# Reshaping an antibody interface on a PadR family regulator

Target, a PadR family transcriptional regulator from an unclassified Spirochaetota species: MADVMIHEFLLGFIKIYILQYAEKEPVYGKEIHDQLQEYGYKISFGTLYNTFHGFEEKGYLIHEDRNINGKIRKYYTLTDRGKEAFNKAKEKAKELFDALYE

Starting antibody, numbered sequentially along each chain, with heavy-chain residues marked H:, light-chain residues L:, and target residues left unprefixed: VH: QVQLPESGPRLVKPSETLSLTCSVSGESIISAAIYWTWIRQHPGKGLEWIGNINFLGWSLYSPSLKTRLTISIDTSKNQFYLRLNSATAADTAVYYCARFHHGGRDSGGGEHGFDVWGQGTTVTVSS VL: DIVMTQSPLSLPVTPGEPASISCRSSQSLLDDYDINLLDWYLQKPGQSPQLLIYLASNRASGVPDRFSGSGSGTYFTLKISRVEAEDVGVYYCMQSDYYPKTFGQGTKVEIK

This is the structural model for those sequences.
């Protein structure tokens, strides 16, 4: 179905969005969830957890445990390896976009 | 296998600094999703989390020990360290280093929690 | 500090019988991802602790299927369906949602 295909496509962009956000400042998962919801995108916290964990296992992100009012919050930042992967992903996305509009 | 042997003096005099080394073998200390951790166990008691550090030097310390505690890491030696200043008899315990892994159920990256422990080293603080 | 309260503190068992240990936390252990940050450890006599159950209900690698974990929020249970002699030791629950991380007092399981 078209809705299923659009959802799967948007999941890929959500990953790029997370990396772009993490390049600019440390990111906390709830912030990403709330930002995407404002744009009309629904993403489960379970999907966000798996995405952050997967990026960290690949070495693209690293988290800092912060004490926020007694609770441990995980703030993610982009690693040098993650910056390289993110820049390559952006280049490929632009190539594909350009090809679509030719 | 990953092993985390602890080493350092087993007897420390009161007011002196308790210093321990954890030597990480079988993997690089530069590991994603890992916080390298110190935990202690007082004689006949349960477990107490002391603090942690990751390979970038980011750390949290137990509030009860924070003013006396330094945890540091040397990635070139694949080691991390515990220094506890102004030791007292209350610091007598078995000290463990442990690996805290931030894993997930379905991501294929391993388990969550303290999945690897050292053998422990007994430190006695006494005259 | 989050208080982790285990019950019972001492659990004499006969091999082949079931055993159950509870753990209560003074605050909910659900994190912002709705994951229960509660793990279980076993310290066998003379050994270091070892991970048994992570995130409330997942068995660690190499842990027999007679061990199971359940619960959510503030109340968690570890069950052993048939206790074996090798299961003796002290069982600890541990929360990793709050600073500082804290363990329960331990439950000593021993053969009658």
């Amino acid at each position: 179905m078209a809705d299923v295909m659009i959802h799967e496509f948007l999941l890929g962009f959500i990953k790029i969005y997370i990396l772009q956000y993490a390049e600019k400042e440390p990111v906390y998962g709830k912030e990403i969830h709330d930002q995407l919801q404002e744009y009309g995108y629904k993403i489960s916290f379970g999907t966000l957890y798996n995405t952050f964990h997967g990026f960290e296992e690949k070495g693209y992100l690293i988290h800092e445990d912060r004490n926020i009012n007694g609770k441990i919050r995980k703030y993610y930042t982009l690693t040098d390896r993650g910056k390289e992967a993110f820049n390559k992903a952006k280049e490929k996305a632009k190539e594909l976009f350009d090809a679509l509009y030719e | 296998q990953v092993q985390l042997p602890e080493s350092g003096p087993r007897l420390v005099k009161p007011s002196e600094t308790l210093s321990l080394t954890c030597s990480v073998s079988g993997e690089s200390i530069i590991s994603a999703a890992i916080y390298w951790t110190w935990i202690r166990q007082h004689p006949g008691k349960g477990l107490e989390w002391i603090g942690n550090i990751n390979f970038l030097g980011w750390s949290l310390y137990s509030p009860s020990l924070k003013t006396r505690l330094t945890i540091s890491i040397d990635t070139s030696k694949n080691q991390f360290y515990l220094r506890l200043n102004s030791a007292t008899a209350a610091d007598t315990a078995v000290y463990y280093c442990a690996r805290f892994h931030h894993g997930g159920r379905d991501s294929g990256g391993g388990e969550h929690g303290f999945d690897v422990w050292g053998q422990g080293t007994t430190v006695t603080v006494s005259s | 500090d989050i208080v982790m309260t285990q019950s019972p503190l001492s659990l004499p068992v006969t091999p082949g019988e079931p055993a159950s240990i509870s753990c209560r936390s003074s605050q909910s252990l659900l994190d912002d991802y709705d994951i229960n940050l509660l793990d279980w450890y076993l310290q066998k006599p003379g050994q270091s602790p070892q991970l048994l159950i992570y995130l409330a209900s997942n068995r660690a690698s190499g842990v027999p299927d007679r061990f199971s974990g359940s619960g959510s929020g503030t109340y968690f249970t570890l069950k052993i369906s048939r206790v074996e002699a090798e299961d003796v030791g002290v069982y600890y629950c541990m929360q990793s949602d709050y600073y500082p991380k804290t363990f329960g007092q331990g439950t000593k399981v021993e053969i009658k």

The structures and the outcomes here are all computed: each verdict reflects how a structure prediction model rated that variant's interface, not a laboratory measurement.

## H:H102Y

H:H102 sits in CDR-H3. In the starting design its side chain hydrogen-bonded to H63 and packed on H63 and K74, while its backbone hydrogen-bonded to H53. This change put a tyrosine there.

Assessed with H:H102Y, the binder was predicted to outperform the starting design, so the tyrosine was carried forward.

H:Y102 still packed on H63 and K74, and it added D65, both by packing and by a hydrogen bond. The bonds to H53 and H63 were gone. Tyrosine's larger aromatic ring, with a hydroxyl at its tip, probably let it cover more of this polar patch than histidine could.

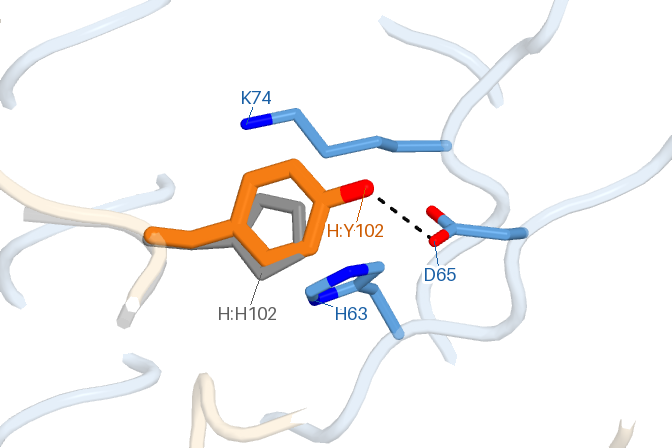
H:H102Y in close-up, with target residues H63, D65 and K74; old side chain gray, new one orange, target residues blue. Each close-up shows one of several predicted models, with close polar atoms joined by dashes; only those that persist from model to model count as bonds in the text.

## H:L60I + L:K101I

Two isoleucines came next. H:L60, in CDR-H2, packed on D65. L:K101, in CDR-L3, packed on I72.

The predicted outcome of H:L60I + L:K101I was a loss of binding to the target, and the running best stayed as it was.

Neither isoleucine kept a steady contact with the target. H:Y102 also lost its hydrogen bond to D65, although it picked up packing on Y49. Isoleucine is shorter than lysine, which may explain the lost contact at L:101. The two changes were made together, so the loss can't be pinned on either.

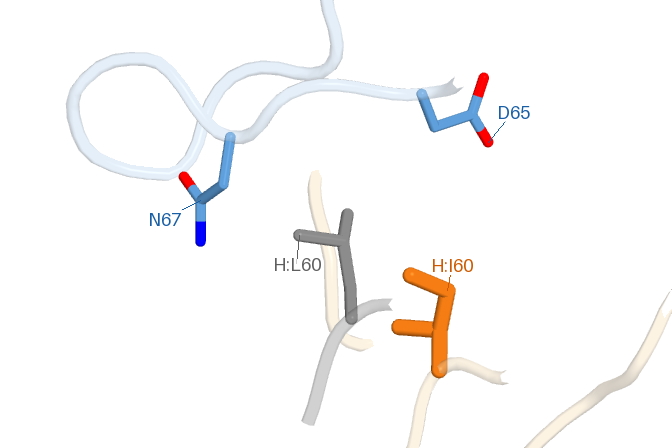
H:L60I in close-up, with target residues D65 and N67.

## H:W58H + L:I35L

H:W58, in CDR-H2, was a broad contact, packing on I62, H63 and E64. L:I35, in CDR-L1, packed on Y49. This mutant replaced the tryptophan with histidine and the isoleucine with leucine.

If H:W58H + L:I35L is applied to the binder, binding is predicted to go up. Both changes joined the running best.

The contacts alone don't explain the gain. H:H58 packed only on E64, a smaller footprint than the tryptophan had, and L:L35 stayed on Y49. Nearby, the side chain of H:N54 gained a hydrogen bond to the backbone of H63, while H:Y35 lost one to the same residue. One possibility is that the smaller, more polar ring suits the ground beside acidic E64 better than a bulky indole.

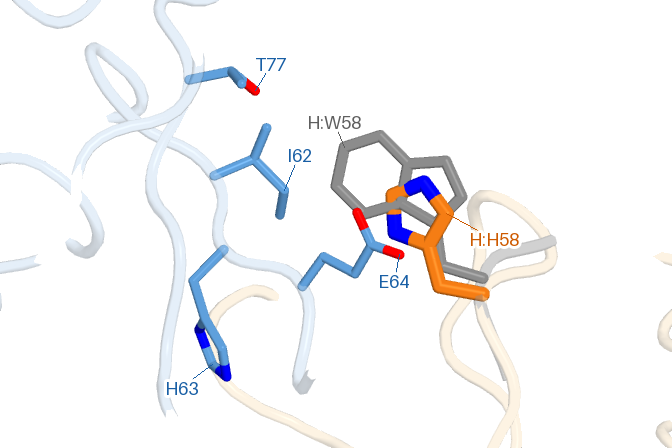
H:W58H in close-up, with target residues I62, H63, E64 and T77.

## H:R105P + L:L35Q

H:R105, in CDR-H3, packed on G46 and Y49. L:L35, the newly installed leucine, also packed on Y49. The changes here were to proline and glutamine.

With H:R105P + L:L35Q, binding was predicted to weaken, and neither change was kept.

H:P105 had no steady target contact, whereas L:Q35 still packed on Y49. Proline is short and rigid, so it probably could not replace the reach of arginine. Even so, the pair can't be separated, and the glutamine may have cost something too.

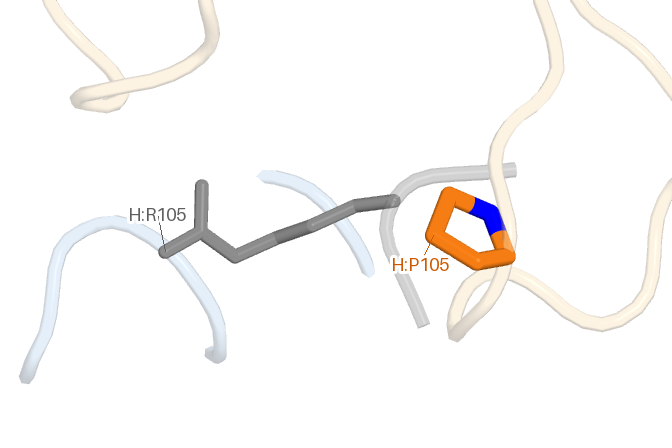
H:R105P in close-up, the old binder laid onto the new pose, with no target residue close enough to be drawn.

## H:Y35H + L:Y99A

H:Y35, in CDR-H1, packed on H63 and D65, and its side chain hydrogen-bonded to the backbone of D65. L:Y99, in CDR-L3, packed on N67 and paired backbone to backbone with G70. The mutant carried histidine at the first position and alanine at the second.

Assessed with H:Y35H + L:Y99A, the binder was predicted to underperform the running best, which was left unchanged.

The modelled antibody shifted on the target. H:H35 now met Y21, E31 and Q35, and the backbone of L:A99 hydrogen-bonded to Q37. Both changes put a smaller side chain in place of a tyrosine, which may have loosened the original placement, but the contacts don't show which mattered more.

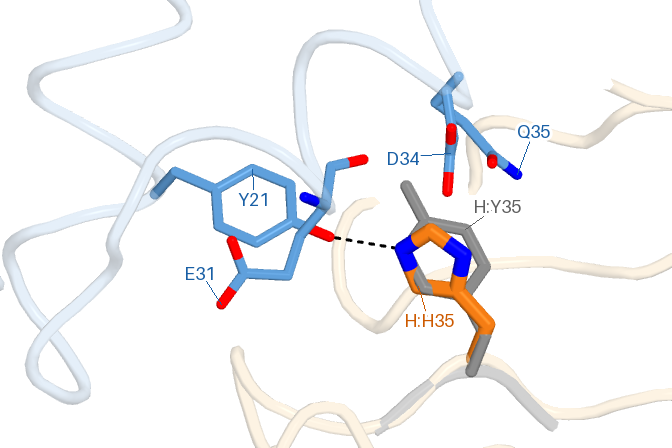
H:Y35H in close-up, the old binder laid onto the new pose, with target residues Y21, E31, D34 and Q35.

## H:F55L + L:Y99N

H:F55, in CDR-H2, packed on I62. L:Y99 held the N67 and G70 contacts described above. This time the changes were to leucine and asparagine.

The predicted outcome of H:F55L + L:Y99N was a large loss of binding to the target, so the running best stood.

The model gave no reliable placement for this mutant, leaving no new contacts to interpret. Both positions lost an aromatic ring, and this mutant can't show which loss was responsible.

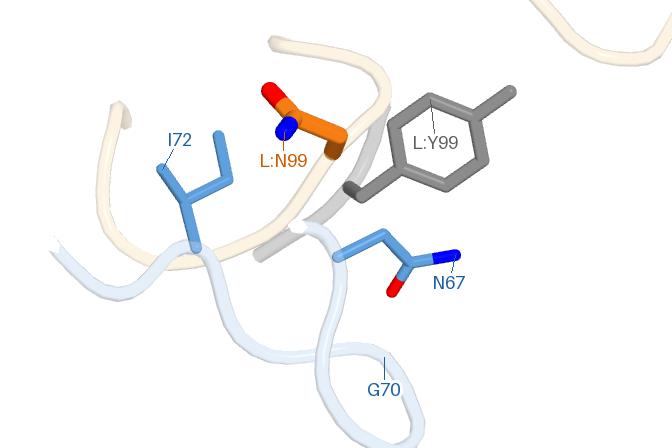
L:Y99N in close-up, the variant laid onto the earlier design's pose, with target residues N67, G70 and I72.

## H:L60K + L:Y33A

H:L60 packed on D65, and L:Y33, in CDR-L1, packed on Y49. Lysine replaced the leucine and alanine replaced the tyrosine.

If H:L60K + L:Y33A is applied to the binder, binding is predicted to go down sharply. The running best did not change.

Again the model could not settle on a binding arrangement. A lysine facing acidic D65 looks sensible on charge alone, yet it did not rescue the pair. Alanine is much smaller than tyrosine and probably covered too little of Y49, though the lysine's share of the loss is unknown.

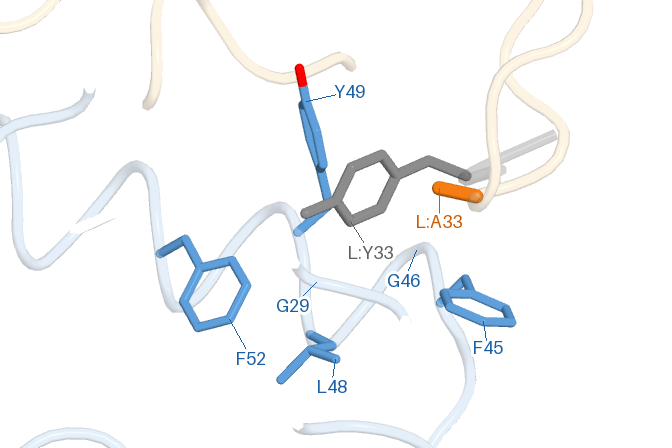
L:Y33A in close-up, with target residues G29, F45, G46, L48, Y49 and F52.

## H:A33N + L:Y98T

H:A33, in CDR-H1, packed on E56 and hydrogen-bonded to it through its backbone. L:Y98, in CDR-L3, packed on K71. The changes were to asparagine and threonine.

With H:A33N + L:Y98T, binding was predicted to hold steady, and the running best was kept.

H:N33 kept the E56 contacts and added H53 and E57, including a side-chain hydrogen bond to each, the one to H53 reaching its backbone. L:T98 packed on G70 instead of K71. The extra polar contacts may have been offset by the loss of the tyrosine ring, or neither change may matter much.

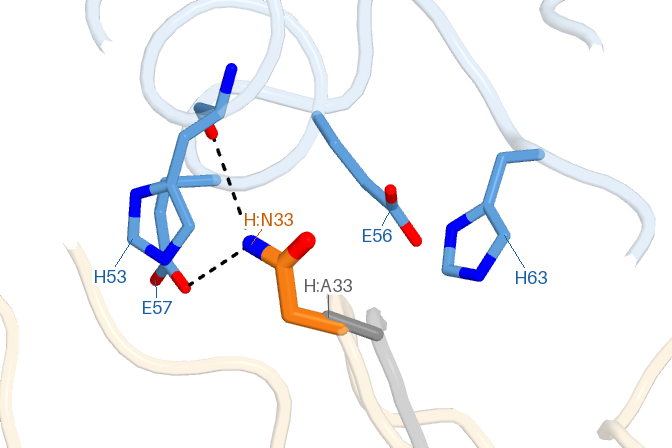
H:A33N in close-up, with target residues H53, E56, E57 and H63.

## H:L60M + L:Y33V

The same two positions as in the lysine and alanine mutant came up again, this time with methionine and valine. The old contacts were H:L60 on D65 and L:Y33 on Y49.

Assessed with H:L60M + L:Y33V, the binder was predicted to underperform the running best by a wide margin, and nothing was carried forward.

The local contacts don't account for this. H:M60 packed on D65 and N67, and L:V33 on G29, F45 and Y49, so both touched more residues than before. Elsewhere, H:N54 lost its hydrogen bond to the backbone of H63 and L:D32 lost one to Y28, which may be part of the answer.

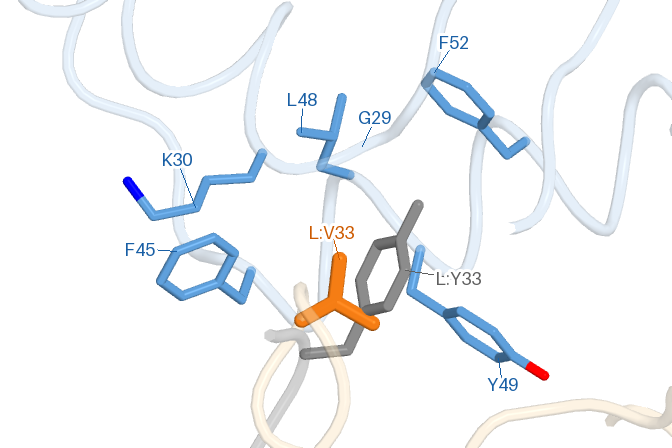
L:Y33V in close-up, with target residues G29, K30, F45, L48, Y49 and F52.

## L:Y99N

Here the asparagine at L:99 was tried on its own. L:Y99 still packed on N67 and paired with the backbone of G70.

The predicted outcome of L:Y99N was a large loss of binding to the target, leaving the running best in place.

Once more there was no dependable pose. This clarifies the earlier mutant with H:F55L: the asparagine alone was enough for a collapse, so that result says little about H:F55. Losing the tyrosine's aromatic bulk is the likely problem in this background.

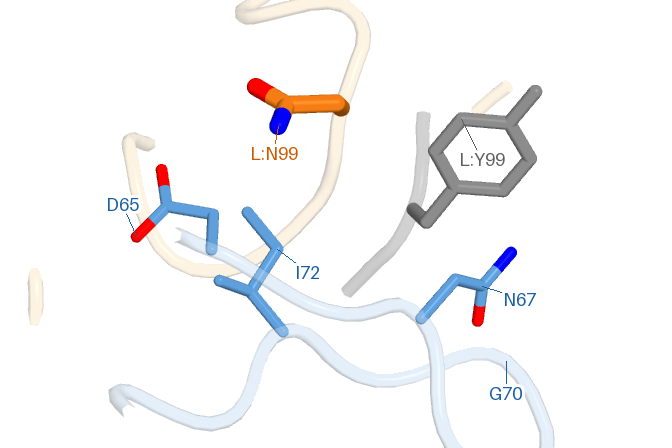
L:Y99N in close-up, with target residues D65, N67, G70 and I72.

## H:A32Q + L:D97E

H:A32, in CDR-H1, packed on E56. L:D97, in CDR-L3, formed a salt bridge with K71, packed on it, and paired backbone to backbone with I72. The changes were to glutamine and glutamate.

If H:A32Q + L:D97E is applied to the binder, binding is predicted to stay flat. The running best was unchanged.

H:Q32 still packed on E56. L:E97 kept the backbone pairing with I72 but lost its contacts with K71. Glutamate has the same charge as aspartate and is only slightly longer, so the swap may simply be mild.

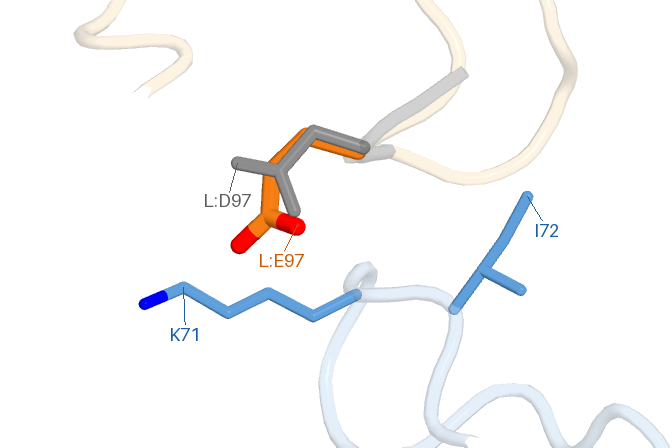
L:D97E in close-up, with target residues K71 and I72.

## H:A33L + L:K101R

H:A33 had its packing and backbone hydrogen bond on E56, and L:K101 packed on I72. Leucine and arginine took their places.

With H:A33L + L:K101R, binding was predicted to improve, and both changes joined the running best.

H:L33 packed on H53, E56 and E57, though the backbone bond to E56 was lost. L:R101 kept I72 and added a salt bridge with D65. More hydrophobic surface at one site and a new charge pairing at the other both plausibly helped, in unknown proportion.

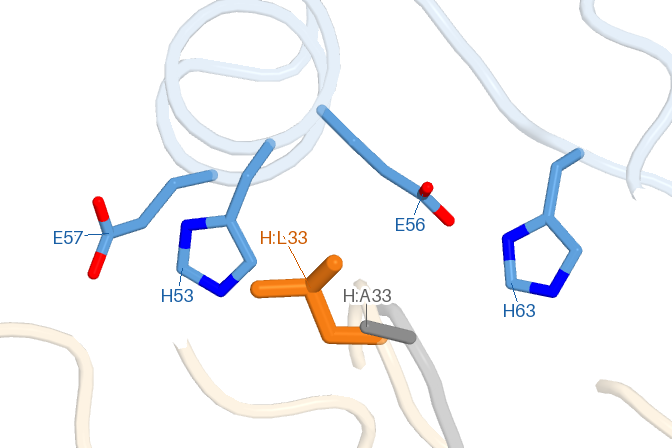
H:A33L in close-up, with target residues H53, E56, E57 and H63.

## L:Y33L + L:Y99N

L:Y33 packed on F45, L48 and Y49, and L:Y99 on N67, with its backbone pairing to G70. This mutant joined a leucine at L:33 to the asparagine already seen at L:99.

Assessed with L:Y33L + L:Y99N, the binder was predicted to outperform the running best, so both changes were kept.

L:L33 packed on G29, F45 and Y49. L:N99 packed on N67 and I72 and kept the G70 pairing. The side chain of L:D32 gained hydrogen bonds to the backbones of G29 and K30. Leucine plausibly suits the greasy, aromatic ground around F45 and Y49, but the contacts don't make clear why the asparagine is tolerated here and not before. The background had also changed at H:33 and L:101.

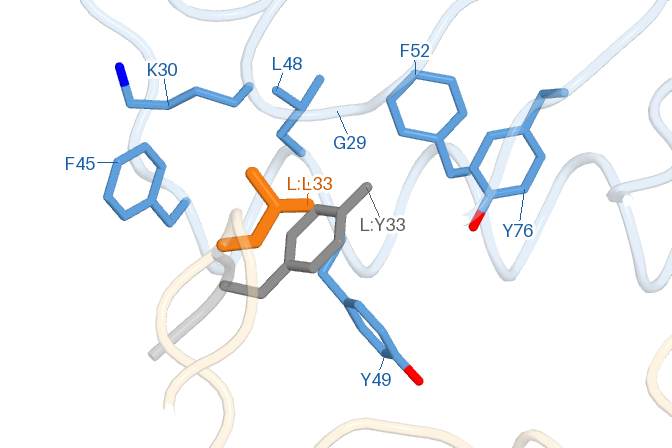
L:Y33L in close-up, with target residues G29, K30, F45, L48, Y49, F52 and Y76.

## H:Y102N + H:R105Y

Both changes fell in CDR-H3. H:Y102 packed on H63, D65 and K74, with hydrogen bonds to D65 and, through its backbone, to H53. H:R105 packed on G46 and Y49. They became asparagine and tyrosine.

The predicted outcome of H:Y102N + H:R105Y was a loss of binding to the target, and the running best stood.

H:N102 kept its backbone bond to H53 but packed only on H63. H:Y105 held G46 and Y49 and added a backbone hydrogen bond to N50. The smaller asparagine's lost contacts with D65 and K74 may explain the drop, though the pair was not separated.

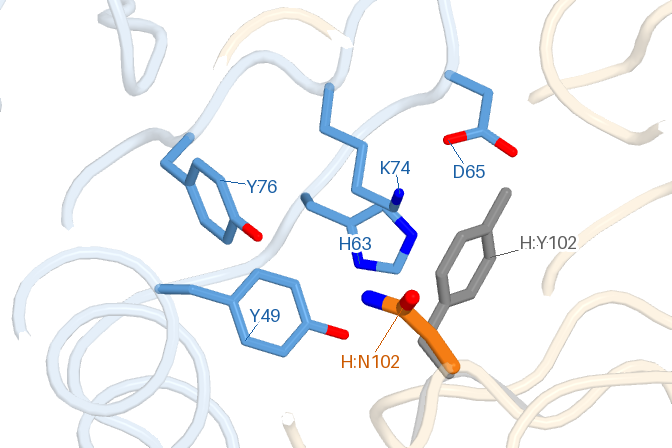
H:Y102N in close-up, with target residues Y49, H63, D65, K74 and Y76.

## The final design

The overall best is the mutant that brought in L:Y33L + L:Y99N, on top of H:H102Y, H:W58H, L:I35L, H:A33L and L:K101R. It is predicted to bind far better than the starting antibody: VH: QVQLPESGPRLVKPSETLSLTCSVSGESIISALIYWTWIRQHPGKGLEWIGNINFLGHSLYSPSLKTRLTISIDTSKNQFYLRLNSATAADTAVYYCARFHYGGRDSGGGEHGFDVWGQGTTVTVSS VL: DIVMTQSPLSLPVTPGEPASISCRSSQSLLDDLDLNLLDWYLQKPGQSPQLLIYLASNRASGVPDRFSGSGSGTYFTLKISRVEAEDVGVYYCMQSDYNPRTFGQGTKVEIK

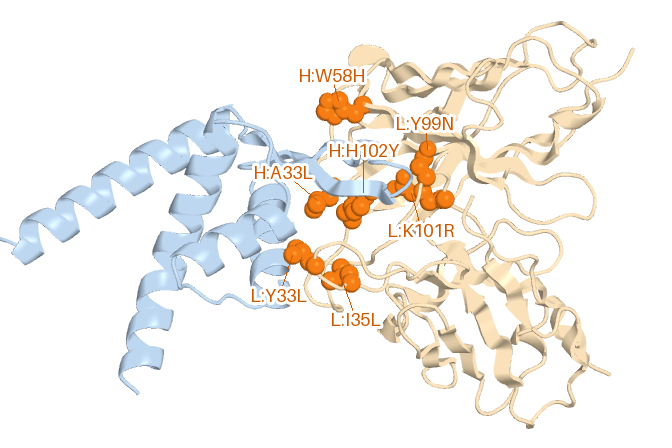
The whole final complex, target pale blue and binder pale orange, with the side chains that differ from the start as orange spheres.

## What this target wants from a binder

The predictions favor a tyrosine at H:102, where it spans H63, D65 and K74. Histidine ranked below it in a direct comparison, and asparagine did so alongside another change.

Around F45 and Y49, they favor hydrophobic side chains from CDR-L1: leucine at L:33 and L:35. Alanine and valine at L:33 fared badly, but always with a change at H:60. There, leucine is the safest choice, since isoleucine, lysine and methionine all appeared in losing pairs.

Near E56 and E57, leucine at H:33 looks useful, while asparagine came in a pair that made no real difference. Arginine at L:101 can pair with D65, and an acidic residue at L:97 faces K71, with aspartate or glutamate both apparently acceptable. Arginine is worth keeping at H:105, as proline and tyrosine each came with a loss.

L:99 calls for the most care. Asparagine failed alone, yet succeeded beside L:L33 in a later background, so it should be judged together with its neighbors. Above all, the predictions advise against trimming the side chains at H:102 or L:33 to small ones, and against trusting a contact tally alone: H:W58H came with a gain despite touching less, and H:L60M + L:Y33V with a heavy loss despite touching more.